User: What chemical problem does this site on alkylhydroperoxidase from Kurthia pose for a nanobody?

Model: Its mostly helical surface mixes small nonpolar side chains and tyrosines with acidic groups, so a binder must cover greasy patches without stranding charges. The structures and binding effects here are a prediction model's presumably reasonable guesses, not measurements.

User: Here is the target: MTPFQQLLSFDLTVQSLWGKMSEVLEKDNHLSADLKEEVRKTLAQENGCLYCKAKGKPNPRLYDEKMAVCTGYAEAFLKSKGQTPLAVTEVLNDYLTKEEKDELLAFICFITASQYLGALHQLQPIISK

And the starting nanobody, numbered sequentially rather than by an antibody scheme: QVQLQESGGGLVQPGGSLRLSCAASGRTLSTATTSWFRQAPGKEREFVAVAIWVYGRTFYADSVQGRFTVSRDDAKNTVYLQMNSLKPEDTAVYYCAIYGRFSGRPAKRYWGQGTQVTVSS

Here is the predicted structure of the unmutated complex.
């Protein structure tokens, strides 16, 4: 059981459903797991969860154009708190299918909720060697 | 129809600099995502840089990070690739590109004709 999972121990049904949602959203689907991990790392830089941030920084060296667009959208999301300008969303529409866009938006919202939960609990990094 | 024309290539010594230009017609570049790619003889076309102007973001391939810079001139509808500290391995045909949907068509990439850059003693 991870330190994050323990934050949901107040209700085992909530803990289980949150865990299953994380599992489904983080694996390869319309968007690759690698792309979504870069989005997660981008969000983690600013959402206040030190545990989440410590899992890694974005690595732009690995980016193709789609990764650049999706992580850039996540940065715009962080600034706008969900009121993303139309022009920013239109760039996303140029690179993503409807299914990919819907998945990206759901992933951003779910990860943000998870990172806020970690931030509100002041979840600390795990130091390992 | 969208057309892209690169210019500014040539022969340069190692350590030298070149600035490539990509002029567009049929599309305003400031609302597009513009990219640079290159292809050396016998190799696959490889990513060099992308500028997402609406996001105010640029990304560079690791091999060119810190040496190449993308910029634009909106009045001329032109994008530039400033290439500094050139190395023999930068020798290639350089292409600018834009990607997106235009006039209701499915999204696709539009390529320029390419410009040769040769870095040699």
């Amino acid at each position: 059981m991870t330190p994050f999972q323990q934050l949901l121990s107040f209700d085992l049904t909530v803990q289980s459903l949150w865990g299953k949602m994380s599992e489904v959203l983080e694996k390869d689907n319309h968007l690759s797991a690698d792309l979504k991990e870069e989005v997660r790392k981008t969000l983690a830089q600013e959402n206040g969860c030190l545990y989440c941030k410590a899992k890694g920084k974005p690595n732009p060296r690995l980016y193709d154009e789609k990764m650049a667009v999706c992580t850039g959208y996540a940065e715009a999301f962080l600034k706008s708190k969900g009121q993303t300008p139309l022009a920013v969303t239109e760039v996303l529409n140029d690179y993503l299918t409807k299914e990919e866009k819907d998945e990206l938006l759901a992933f951003i919202c779910f990860i943000t909720a998870s990172q806020y939960l970690g931030a509100l609990h002041q979840l600390q990094p795990i130091i390992s060697k | 129809q969208v057309q892209l024309q690169e210019s500014g290539g040539g022969l340069v010594q190692p350590g030298g600099s070149l600035r490539l230009s990509c002029a567009a017609s049929g599309r305003t570049l400031s609302t597009a995502t513009t990219s640079w790619f290159r292809q050396a003889p016998g190799k696959e076309r490889e990513f060099v840089a992308v500028a997402i102007w609406v996001y105010g973001r640029t990304f560079y391939a690791d091999s060119v990070q810190g040496r190449f810079t993308v910029s634009r001139d909106d009045a001329k509808n032109t994008v530039y690739l400033q290439m500094n500290s050139l190395k023999p391995e930068d020798t290639a045909v350089y292409y600018c590109a834009i990607y997106g949907r235009f006039s209701g068509r499915p999204a696709k990439r539009y390529w320029g004709q390419g410009t040769q850059v040769t870095v040699s003693s």

What does T31D+F102P do? Neither binder residue holds a steady contact with the target.

Model: Computed binding goes up, making this the running best. The new residues make no steady contact either, though binder Phe47, Ile52 and Gln65 gain contacts with target Glu65, Val91 and Arg61, respectively. Any benefit is probably indirect.

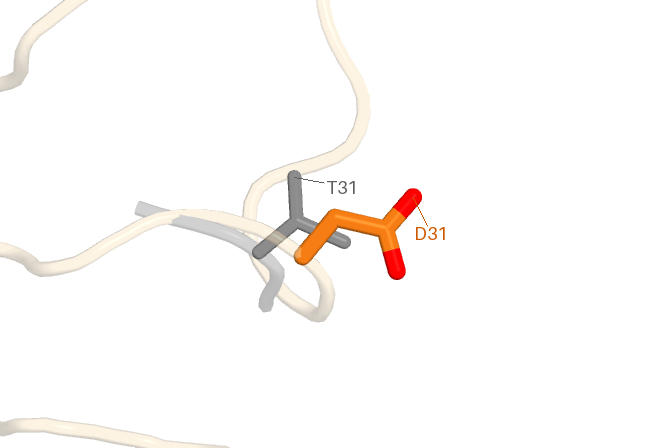
T31D, with no target residue near enough to draw; close-ups show old side chains in gray, new ones in orange and target residues in blue. The close-ups each come from a single predicted structure, whose polar contacts are dashed; the text counts only contacts that most of the models share.

User: And T33Y+Y55H? Thr33 in CDR1 lies against target Tyr95. Tyr55 in CDR2 hydrogen-bonds to target Val69's backbone and touches Val69, Gly72, Tyr73, Val88 and Val91.

Model: The pair is predicted to be severely damaging and is dropped. No reliable pose emerges. Tyrosine may crowd position 33, or histidine may be too polar for that largely nonpolar patch.

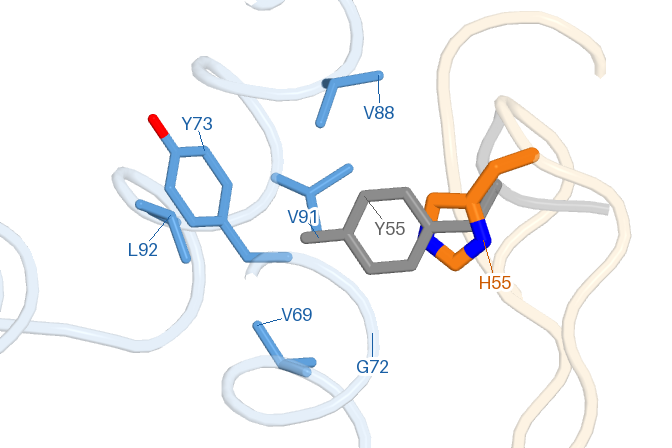
Y55H, laid onto the earlier design's pose, near target Val69, Gly72, Tyr73 and Val88.

User: What about R57K+Y99M? Arg57 forms a salt bridge with target Glu75, and Tyr99 in CDR3 rests on target Asp94 and Tyr95.

Model: This design is superior by the score and becomes the running best. Lys57 keeps the bridge, and Met99 keeps both neighbours. Binder Thr33 gains a hydrogen bond to target Tyr95, while binder Arg101 trades its bridge with target Asp94 for packing. Flexible methionine may fit more easily, but neither change is isolated.

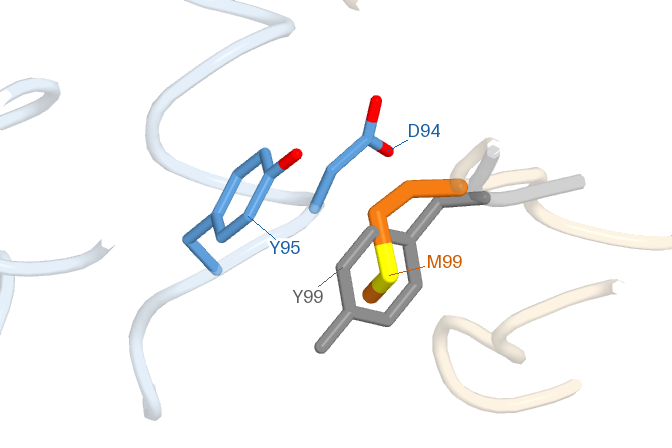
Y99M beside target Asp94 and Tyr95.

User: How does I52N+Y55P fare? Ile52 covers target Ala68, Val69 and Val91, next to Tyr55's patch.

Model: Computed binding drops sharply, so both are discarded. The pose is too uncertain to read, but asparagine brings polarity to a greasy surface and proline could distort CDR2.

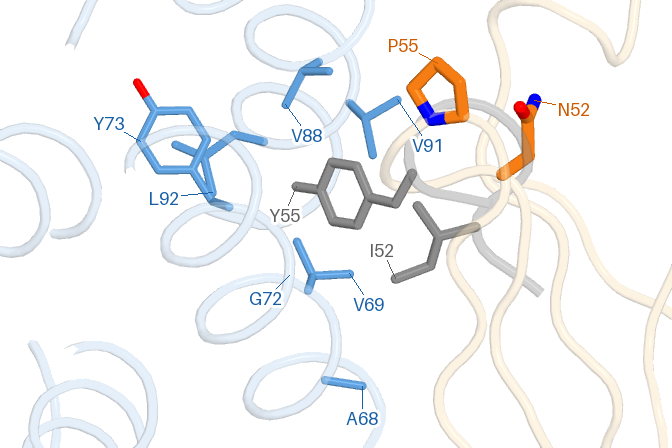
I52N+Y55P near target Ala68, Val69, Val88 and Val91.

User: And V50I alone? Val50 in CDR2 touches target Glu65.

Model: It is predicted to be advantageous and joins the running best. Ile50 reaches target Tyr95, suggesting that its extra carbon fills space beside the ring.

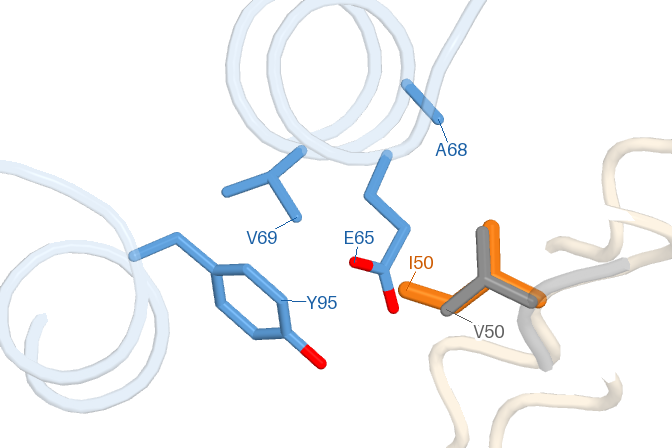
V50I with target Glu65 and Tyr95.

User: What happens with S35A? Ser35 in CDR1 hydrogen-bonds to target Glu65.

Model: The design is far inferior by the score, and serine stays. Ala35 only grazes Glu65, and binder Thr33 loses its hydrogen bond to target Tyr95. Removing the hydroxyl probably leaves a covered carboxylate short of a partner.

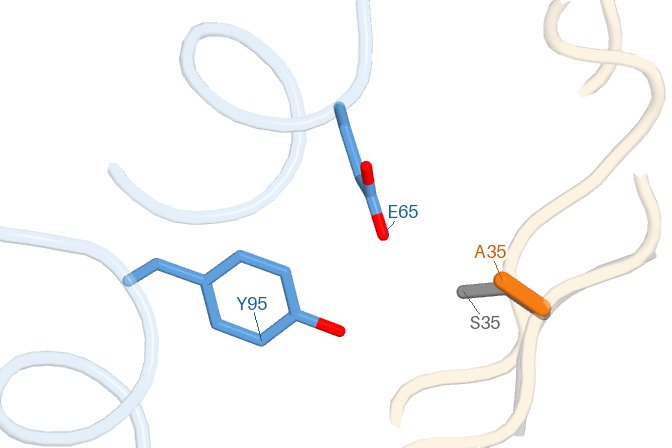
S35A near target Glu65 and Tyr95.

User: What of Y55F+A107F? Tyr55 has its backbone bond and nonpolar patch, and Ala107 in CDR3 touches target Asp94.

Model: Computed binding goes down, and neither is kept. Phe55 retains the packing without the hydrogen bond, while Phe107 spreads across target Asp94, Tyr95 and Leu96. Two framework contacts disappear. The missing hydroxyl or the added bulk could be responsible.

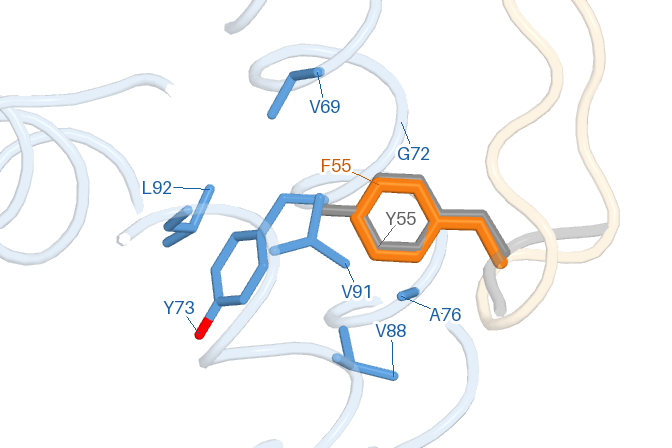
Y55F among target Val69, Gly72, Tyr73 and Val88.

User: And Y55S+R101M? Besides Tyr55's patch, this involves Arg101 in CDR3, which bridges to target Glu90 and touches Asp94.

Model: Predicted damage is heavy, so the running best stands. Ser55 holds no steady contact, and Met101 keeps only Asp94. Losing nonpolar coverage and a charge pair together likely explains it.

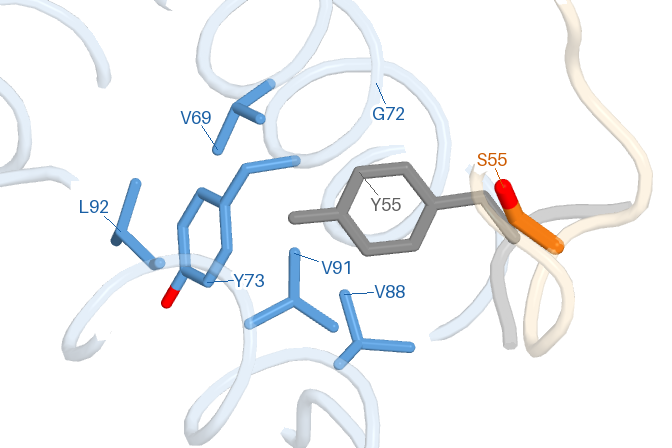
Y55S near target Val69, Tyr73, Val88 and Val91.

User: How about A32S+Y55D? Ala32 in CDR1 just brushes target Val91 and Asp94, and Tyr55 sits as before.

Model: By the score, this is much inferior and is set aside. Neither new residue engages steadily, and binder Ile50 loses target Tyr95. Aspartate is probably costly to bury against valines.

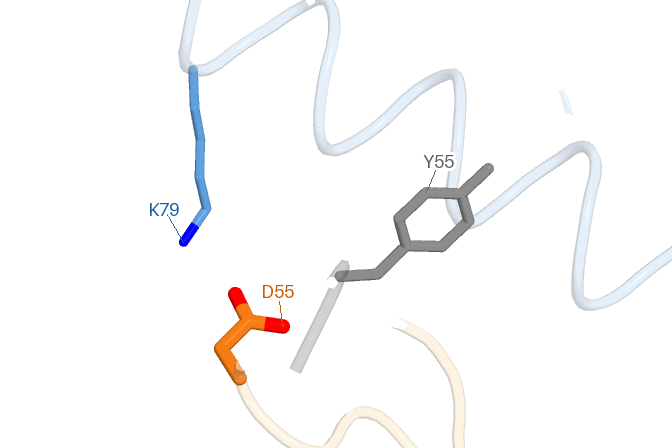
Y55D, with the old binder laid onto the new pose, near target Lys79.

User: And Y55W+R101Y, replacing the same patch-covering tyrosine and salt-bridging arginine?

Model: Computed binding falls steeply, and the pair is dropped. Trp55 covers the same target residues but lacks the backbone bond, and Tyr101 has no stable contact. The lost charge pair may matter, as may tryptophan's size.

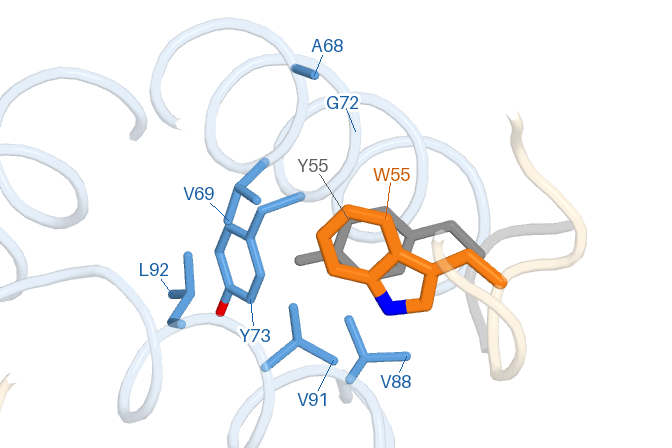
Y55W among target Val69, Gly72, Tyr73 and Val88.

User: What does Y55I+F59V give? Tyr55 still occupies its patch, and Phe59 in CDR2 lies on target Pro60, Tyr63 and Ala68.

Model: The pair is predicted to be advantageous, giving a new running best. Ile55 touches just target Gly72 and Val88, Val59 keeps Tyr63 and Ala68, and binder Lys57 gains a hydrogen bond to target Thr71. Smaller nonpolar residues may let the loop settle differently. Neither earns sole credit, but tyrosine's hydrogen bond is dispensable in this combination.

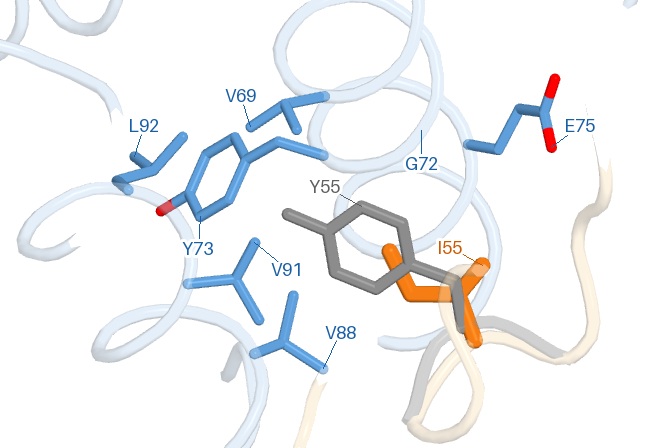
Y55I near target Gly72 and Val88.

User: And A32L+R109S? Ala32 skims target Val91, and Arg109 in CDR3 forms a salt bridge with target Glu65.

Model: Computed binding goes down a long way, so neither is retained. Both new residues lack steady contacts. Depriving Glu65 of its countercharge is the likelier cause, though leucine may contribute.

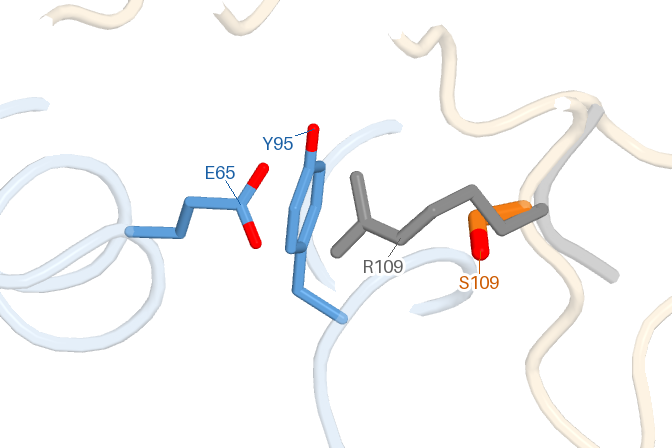
R109S near target Glu65 and Tyr95.

User: What about the reversal K57R? Lys57 bonds to target Thr71 and pairs with Glu75.

Model: It is predicted to be tolerated, with about the same score, and lysine stays. Arg57 keeps both links and adds target Gly72 and Ala68's backbone, while binder Ile52 loses Ala68. Either positive side chain seems to serve.

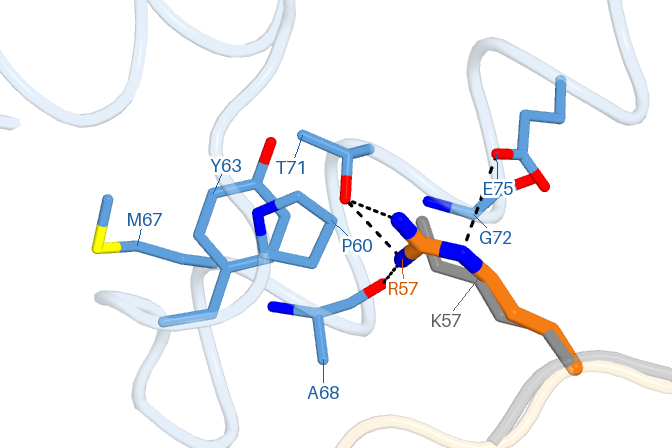
K57R with target Ala68, Thr71, Gly72 and Glu75.

User: And S35N+K57Y? Ser35 bonds to target Glu65, and Lys57 to target Thr71 and Glu75.

Model: This design is markedly inferior by the score and goes no further. Asn35 hydrogen-bonds to target Glu65 and Tyr95, and Tyr57 keeps the Thr71 bond but cannot form a salt bridge. Binder Ile50 loses Glu65. The missing charge or crowding at position 35 may outweigh the added bond.

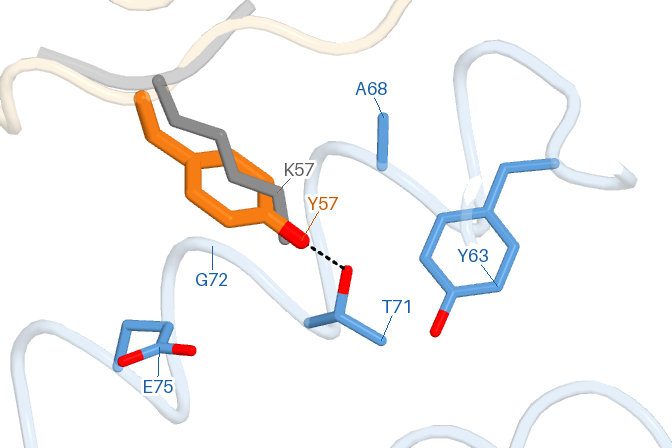
K57Y with target Ala68, Thr71, Gly72 and Glu75.

User: How does I52S+V54T do? Ile52 covers target Ala68 and Val69, and Val54 in CDR2 meets target Ala87 and Val88.

Model: It is predicted to be damaging and is left out. Thr54 keeps its neighbours and adds target Val91, but Ser52 hardly touches anything, and binder Thr33 loses its bond to target Tyr95. Hydroxyls probably suit this greasy stretch poorly.

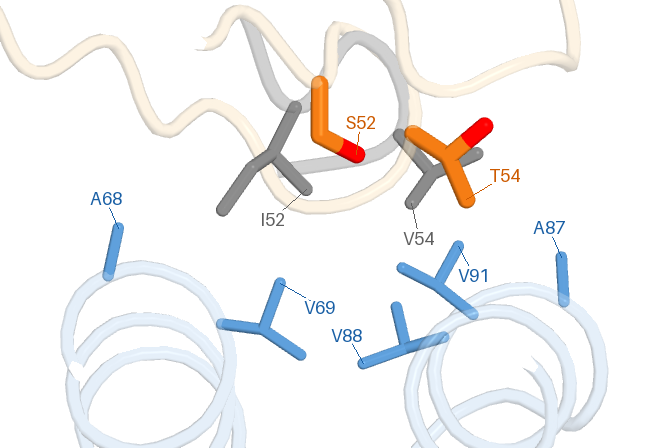
I52S+V54T near target Ala68, Val69, Ala87 and Val88.

User: And T33N+V59A? Thr33 touches target Val91 and bonds to Tyr95, while Val59 rests on target Tyr63 and Ala68.

Model: Computed binding declines greatly, leaving the running best unchanged. Asn33 keeps the packing but loses the hydrogen bond, and Ala59 scarcely reaches Ala68. Either loss could account for the drop.

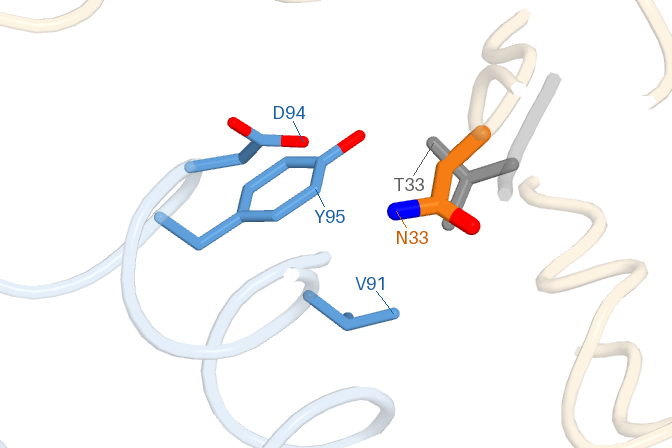
T33N beside target Val91, Asp94 and Tyr95.

User: Which design is best overall, and what does this target want?

Model: The best carries T31D+V50I+Y55I+R57K+F59V+Y99M+F102P. It is far superior to the start by the score, with a confidently predicted interface.

Final sequence: QVQLQESGGGLVQPGGSLRLSCAASGRTLSDATTSWFRQAPGKEREFVAIAIWVIGKTVYADSVQGRFTVSRDDAKNTVYLQMNSLKPEDTAVYYCAIMGRPSGRPAKRYWGQGTQVTVSS

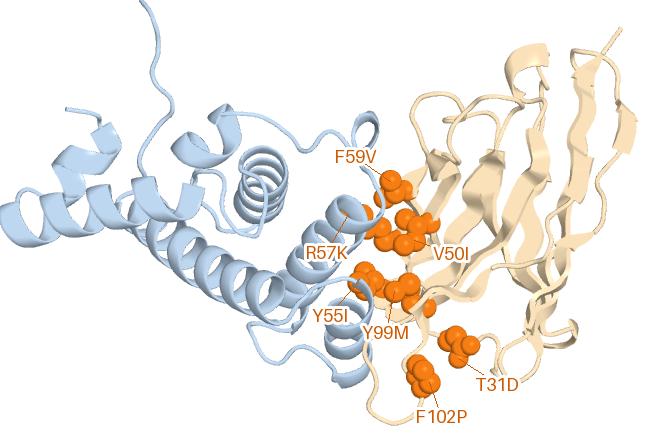
The whole final complex, with the target pale blue, the binder pale orange and side chains that differ from the start as orange spheres.

The predictions favor polar partners for the target's acids. Target Glu65 takes a small hydrogen-bond donor, binder Ser35, and a countercharge, binder Arg109. Target Glu75 takes lysine or arginine at binder position 57, and target Glu90 and Asp94 pair with binder Arg101. Binder Asp62 also bridges to target Arg61.

Between those charges, they favor moderately sized nonpolar side chains: binder Ile52, Val54, Ile55 and Val59 over target Tyr63, Ala68, Val69, Gly72, Ala87 and Val88. Binder Ile50 and Met99 meet target Tyr95, with binder Thr33 supplying a hydrogen bond.

They disfavor removing Ser35's hydroxyl, giving up the salt bridges to the target's acids, and placing small polar or acidic residues at binder positions 52 and 55. Only the first warning rests on an isolated change; the others are inferred from pairs.